Biochemist: A tyrosine on a loop of thiamine-phosphate synthase from Pseudomonadota stands out in the site where this nanobody is modelled.

The target sequence is MTNPLLTNLAPLPTAPFPPTEKRLGLYPVVDTLDWIEKLLGAGVTTIQLRIKDCQENEVEEIVQRAIELGKQFNARLFINDYWRLAVKHGAYGVHLGQEDLLTADLKAIHQAGLRLGVSTHDDEELARAVAVRPSYIALGHIFPTQTKEMPSAPQGLVELKAARGINSRLPNGCHWRNQHR

The starting nanobody is DVQLVESGGGLVQPGGSLRLSCAASGRTFSTYLMGWFRQAPGKEREFVVAIYRDGSTKDAVSLEGRFTISRDNAKNTVYLQINSLRPEDTAVYYCASLETIGESPDSEFIGGVYWGQGTLVTVSS

Backbone model:
């Protein structure tokens, strides 16, 4: 029996994933191109695009456009979940949860030069993520002890949390529409 | 950036003991955990043991408690005590640290993983 923490992982690359440079700093998570444009215009250059409950063909244009904007502004723009699109369109990086970590083609992501971020929610997931040698690890919301040691949020982080769009939610499936301002 | 330097590896006989050290240097925000991983030739890197900021520890159950981590905060160093060494413990042992490198509005703590260069432990029968 191999190490149970590595059971069911896809084959691992032989080298670590590329670094994100030093700090990520403030790392907002948004689900619209409008918010990406606003953040980039305000000088925020580390961003995650997270669109839930959609098929790849439903979001490919948005993901491709987000990647293009990220390159235009020389930003560290991560694509959540849609690793095939991130590889196809040459994203800076991809962010995966545990389910996707177990099934994604990690060698392909690595070969394409993408950074990899991984969400974790307990010490077993953490050990699995560290062994993958990702670019960063996120310690998720189900572990309240993770937040006890965080410093006070900077002023800009509070403002960016408030900037997450309420109308960007996609109920009962993917319903992409023209955005209202 | 955090730099990690392992030391203490070498050749030991089965049944012996060995103590590895990992000295951390460089300024970072705060360390969430430090730990030890190992990699035998032709195998994937595997978790051995970790120590969290609060001093609690977690070890791999398959190692049957033979591996103990401890920390000296004054020296910014963690130690791995390996007891009852077996030939299958032969591997390169890596120190790792998880350091805060970012903040997310979703209450996620963002950590970067830093690795040492490794130290070789050979257990010869």
């Amino acid at each position: 029996m191999t190490n149970p923490l590595l059971t069911n992982l896809a084959p691992l690359p032989t080298a670590p994933f590329p670094p994100t440079e030093k700090r990520l700093g403030l790392y907002p998570v948004v689900d619209t191109l409008d918010w990406i444009e606003k953040l980039l215009g305000a000088g925020v250059t580390t961003i995650q695009l997270r669109i839930k409950d959609c098929q790849e063909n439903e979001v490919e244009e948005i993901v491709q456009r987000a990647i293009e904007l990220g390159k235009q502004f020389n930003a560290r723009l991560f694509i959540n979940d849609y690793w095939r699109l991130a590889v196809k369109h040459g994203a800076y990086g991809v962010h995966l949860g545990q389910e996707d970590l177990l099934t994604a083609d990690l060698k392909a992501i690595h070969q394409a030069g993408l950074r990899l971020g991984v969400s974790t929610h307990d010490d077993e997931e953490l050990a699995r993520a560290v062994a993958v040698r990702p670019s960063y690890i996120a310690l998720g919301h189900i572990f309240p002890t993770q937040t006890k040691e965080m410093p006070s949020a900077p002023q800009g982080l509070v403002e960016l949390k408030a900037a997450r769009g309420i109308n960007s939610r996609l109920p009962n499936g993917c319903h992409w529409r023209n955005q209202h301002r | 950036d955090v730099q990690l330097v392992e030391s203490g590896g070498g050749l030991v006989q089965p049944g012996g003991s060995l103590r590895l050290s990992c000295a951390a240097s460089g300024r970072t925000f705060s360390t969430y955990l430090m730990g030890w991983f190992r990699q035998a030739p032709g195998k994937e890197r595997e978790f051995v043991v970790a120590i969290y900021r609060d001093g609690s520890t977690k070890d791999a159950v398959s190692l049957e408690g033979r591996f103990t981590i401890s920390r000296d905060n004054a020296k910014n160093t963690v130690y791995l005590q390996i007891n009852s060494l077996r030939p299958e413990d032969t591997a390169v042992y890596y120190c790792a640290s998880l350091e805060t490198i970012g903040e997310s509005p979703d209450s996620e703590f963002i950590g970067g993983v830093y690795w040492g260069q490794g130290t070789l432990v050979t257990v010869s029968s």

Numbering runs sequentially along each chain, without an antibody scheme. How do they meet?

Structural biologist: That tyrosine is target Y27. The binder's CDR3 makes backbone hydrogen bonds with its loop and with the target strand from I137 to L139, while framework residues cover the target helix around V130. All structures and binding effects here are computed, and none has been tested experimentally.

Biochemist: Can I order K58E with S107Q without worrying about losing binding?

Structural biologist: No, predicted binding drops sharply. In CDR2, K58 rests against target D123, while S107 in CDR3 only grazes target L139 and K161. The variant cannot be placed reliably. A glutamate might repel D123, but neither substitution is tested alone.

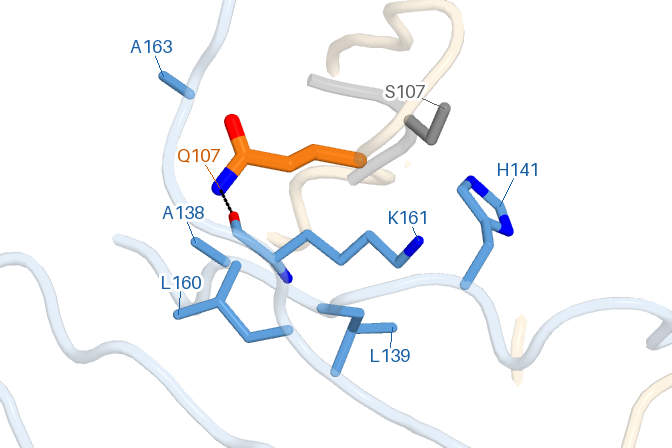
S107Q near target L139 and K161, with the old side chain gray, the new one orange and target residues blue. Only one of the repeated predictions is pictured each time, with dashes for its possible hydrogen bonds; some don't hold up in repeat predictions, and the text doesn't count them.

Biochemist: Which binds more tightly, the starting design or a variant with P105S and D106R?

Structural biologist: The variant, by prediction, so it becomes the working design. In CDR3, P105 lay against target K161; serine instead hydrogen-bonds to the backbone of target Y27 and V29. Binder R106 contacts target V29 and R50, giving up aspartate's salt bridges to R50 and R164. Serine has a backbone NH and a hydroxyl that proline lacks, and its bonds may outweigh having two positive charges close together.

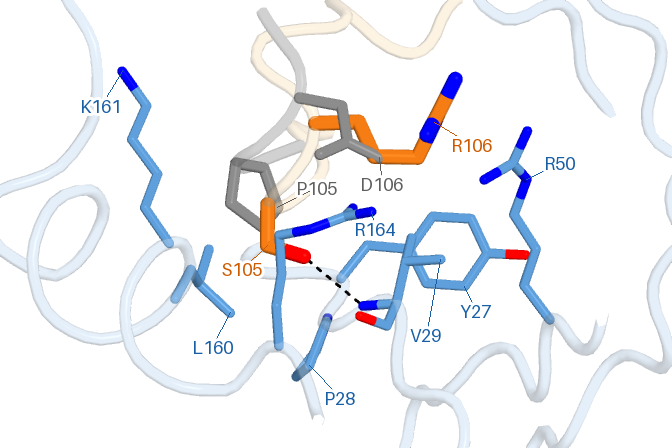
P105S and D106R with target Y27, V29 and R50.

Biochemist: True or false: adding S30G, K58S and R106Y would outperform the working design.

Structural biologist: False, it is expected to do far worse, and no dependable pose emerges. S30 in CDR1 only brushes target P151, so removing lysine from beside target D123, or arginine from beside target V29 and R50, may matter more.

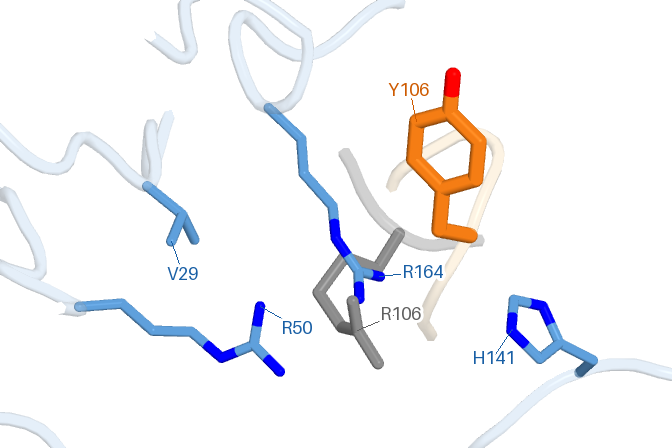
R106Y with target V29 and R50.

Biochemist: Would you expect Y52W with F109L to loosen the hold?

Structural biologist: Yes, the modelled hold loosens greatly. Y52 in CDR2 hydrogen-bonds to target D123, whereas tryptophan finds no lasting contact. The binder shifts, and its residue 109 leaves target L139 and M150 for L24, Y27, Y136 and A138. Losing the tyrosine's anchor could contribute.

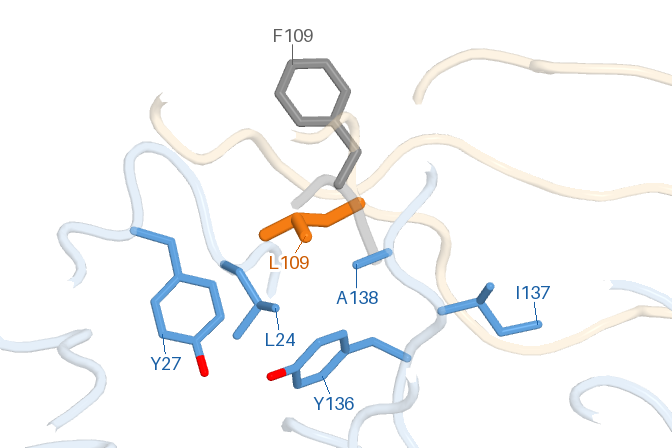
F109L with target L24, Y27 and Y136, the old binder overlaid on the new pose.

Biochemist: If D54Y, S105A and G111N were made, would binding suffer?

Structural biologist: Yes, badly, according to the prediction. Y54 in CDR2 gains a contact with target K148, but in CDR3, A105 loses the bonds to target Y27 and V29, and N111 loses the backbone bond to target I137. Those bonds seem worth more than the added contact.

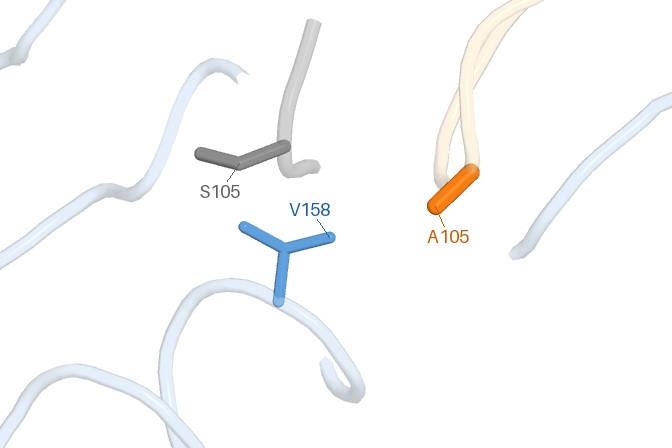
S105A with target V158, the old binder overlaid on the new pose.

Biochemist: Would a variant with E103I, S105Q and E108K bind better or worse?

Structural biologist: Far worse is the prediction, with no trustworthy placement. Binder E103 and S105 pair with the backbone of the target's Y27 loop, and binder E108 touches target A138. Enlarging the serine while removing both acids may upset that fit.

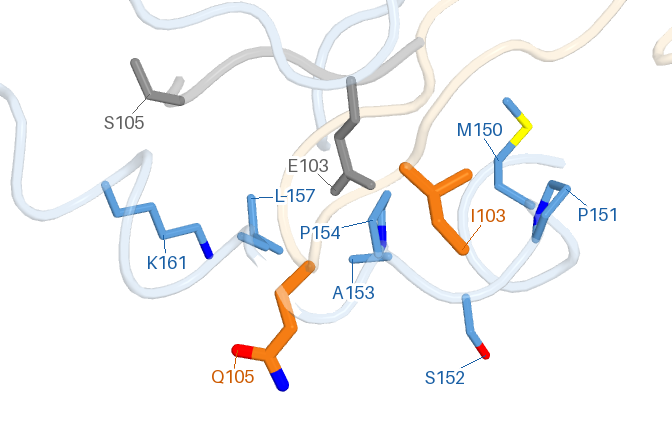
S105Q and E103I near target L157 and K161, the variant overlaid on the earlier pose.

Biochemist: Could I safely order Y52R, L98M and I101Y?

Structural biologist: No, binding is expected to fall steeply. This step alters the binder's hydrogen bond to target D123 and its CDR3 packing against target L126, L139 and R23. The new pose is too uncertain to show which matters most.

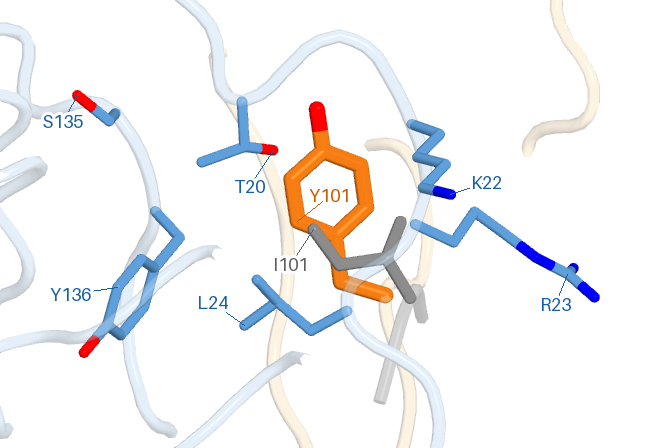
I101Y with target R23 and L24.

Biochemist: Compare Y52F plus G102Y with the working design: which holds tighter?

Structural biologist: The working design, by a wide predicted margin. Without the hydroxyl, binder F52 loses the hydrogen bond to target D123. Y102 in CDR3 reaches target A153 and P154, but its neighbour I101 loses its backbone bonds to target L24 and G25. Glycine may permit a loop shape that tyrosine cannot.

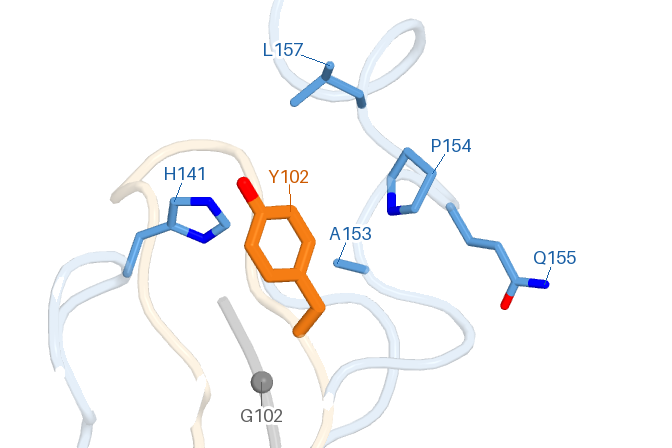
G102Y with target A153 and P154, the old binder overlaid on the new pose.

Biochemist: True or false: S30N with G111A would beat the working design.

Structural biologist: True, predicted binding improves, and both are carried forward. Binder A111 keeps the backbone bond to target I137, while binder N30 merely skims target R23. Nearby packing rearranges, with binder L98 moving from target L139 to V130 and binder F109 settling against L139. Alanine might stiffen CDR3, but the contacts give no clear explanation.

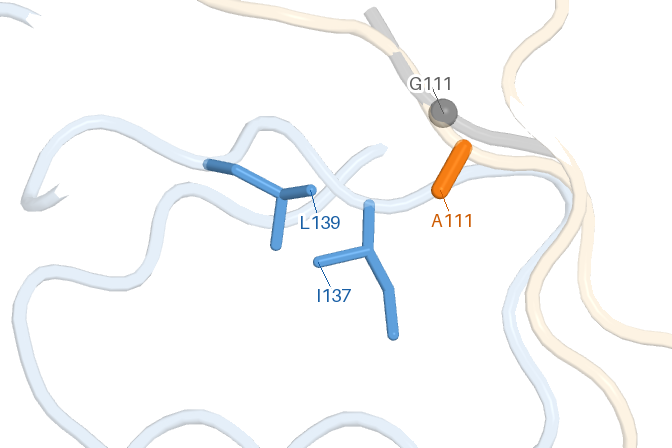
G111A with target I137 and L139.

Biochemist: Would I101V, S104T and S107Y weaken the grip?

Structural biologist: Yes, the computed grip weakens. Within CDR3, V101 keeps isoleucine's contacts, T104 touches target V29 as well as Y27, and Y107 leans on target K161. These contacts do not account for the decline.

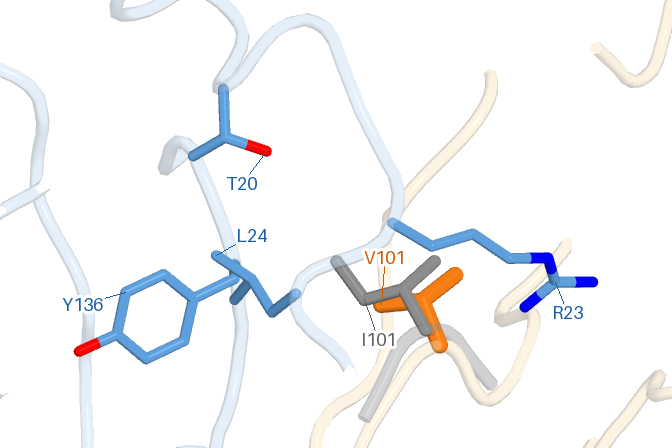
I101V with target R23 and L24.

Biochemist: Would binding suffer with F109L and I110G?

Structural biologist: Yes, it is predicted to. Binder L109 retains the backbone bond and packing with target L139. But binder I110 nestles among target L24, Y27, Y136 and A138, and glycine gives up that hydrophobic packing, which is the likelier cost.

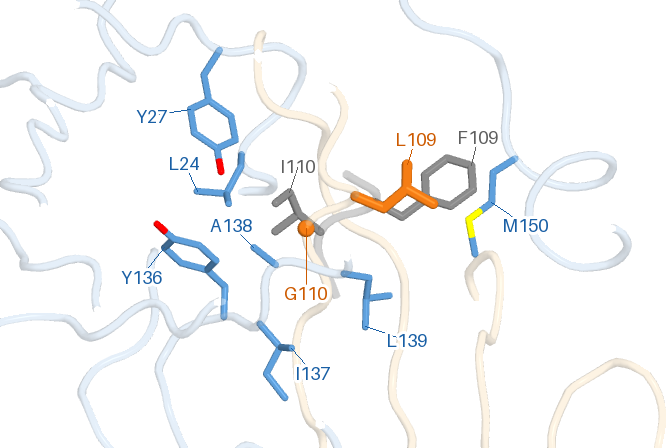
F109L and I110G with target Y27, Y136 and L139.

Biochemist: Better or worse with S105R, I110L and A111S?

Structural biologist: Much worse in the model. Binder R105 loses serine's bonds to the target loop, and the pose moves. Binder L110 takes over the bond to target I137 from position 111, and binder E108 now pairs with target L139, suggesting that CDR3 slips along the strand by a residue.

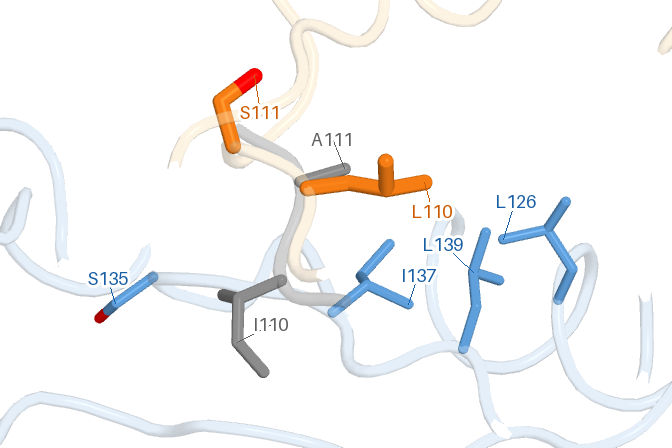
I110L and A111S with target I137 and L139, the old binder overlaid on the new pose.

Biochemist: Can I order E103T with V113P and count on keeping binding?

Structural biologist: No, a large loss is predicted. Binder T103 drops the backbone bonds to target G25 and Y27, and CDR3 residue 113 moves from target I137 to V130 and R133 as the pose shifts. Proline's constrained backbone could be responsible, as could the branched threonine.

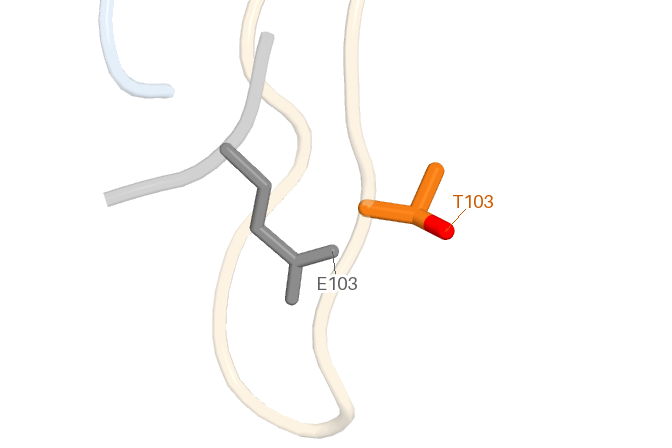
E103T, the old binder overlaid on the new pose, with no target residue near enough to draw.

Biochemist: Which binds more tightly, the working design or one with T100S, S105T and I110L?

Structural biologist: The working design is predicted to be far tighter, and the variant has no convincing pose. Binder T100 hydrogen-bonds to target R23, while binder S105 and I110 both meet target Y27. These substitutions are conservative, so exact shape may matter in this part of CDR3.

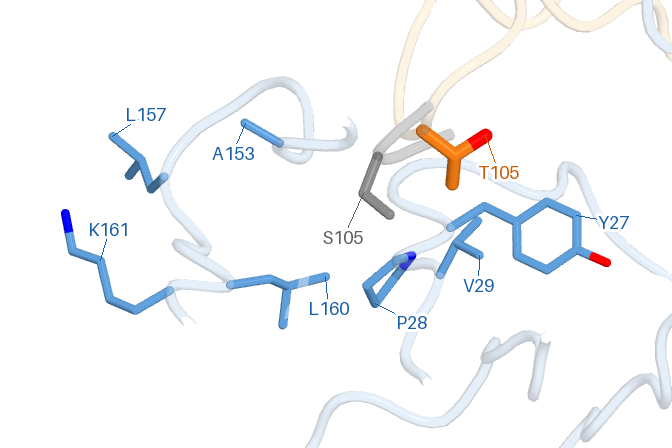
S105T with target Y27, V29 and L160.

Biochemist: True or false: L33A, I101V and F109L would outperform the working design.

Structural biologist: True, modelled binding improves, and all three are kept. In CDR1, alanine gives up leucine's faint touch on target L126. Binder V101 and L109 preserve their packing and backbone bonds, and binder F29 regains contact with target R23. Smaller side chains may ease the fit, but none can take the credit alone. I101V and F109L both appeared in losing steps, so their partners seem to matter.

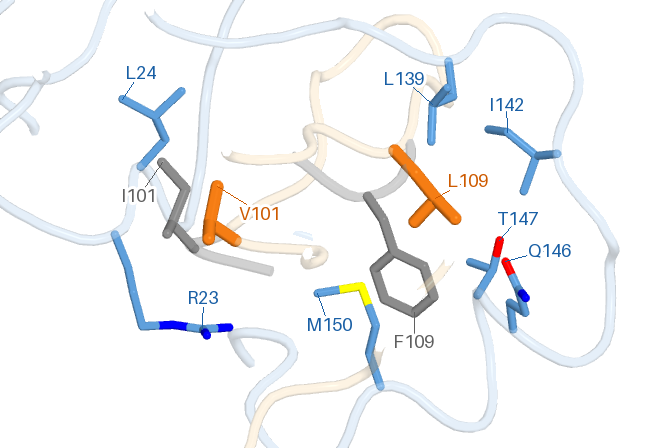
F109L and I101V with target R23, L24 and L139.

Biochemist: Which design comes out best overall?

Structural biologist: The one carrying S30N, L33A, I101V, P105S, D106R, F109L and G111A. It is predicted to bind far better than the start, with a confidently modelled interface.

Its sequence is DVQLVESGGGLVQPGGSLRLSCAASGRTFNTYAMGWFRQAPGKEREFVVAIYRDGSTKDAVSLEGRFTISRDNAKNTVYLQINSLRPEDTAVYYCASLETVGESSRSELIAGVYWGQGTLVTVSS

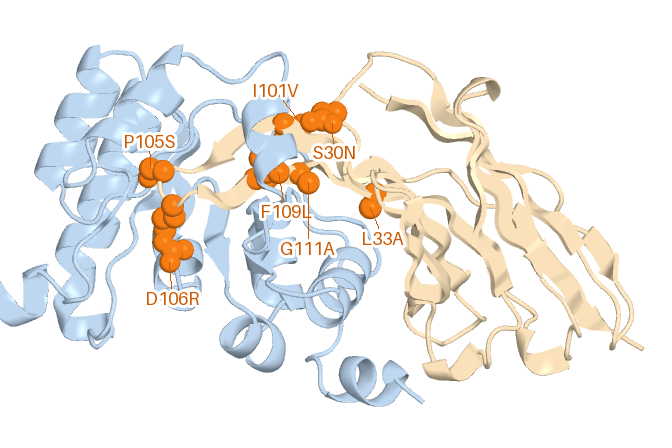
The final complex, target pale blue and binder pale orange, with side chains that differ from the start as orange spheres.

Biochemist: So what does this target want from a binder?

Structural biologist: The predictions favor a CDR3 whose backbone pairs with the target's Y27 loop through binder positions 101, 103 and 105, and with the target strand through 109 and 111. In the binder, they favor valine or isoleucine at 101, glutamate at 103 beside target K161, serine at 105, leucine or phenylalanine at 109, isoleucine against the hydrophobic patch at 110, and alanine or glycine at 111. Outside CDR3, they favor keeping Y52 and K58 against target D123, with framework aromatics F37, F47 and W115 covering the target helix.

They argue against replacing the binder's Y52, K58, E103, S105 or I110, adding bulk at 102, or putting a polar side chain at 111, although each warning comes from combined substitutions. Above all, they disfavor buying a new side-chain contact at the expense of backbone pairing.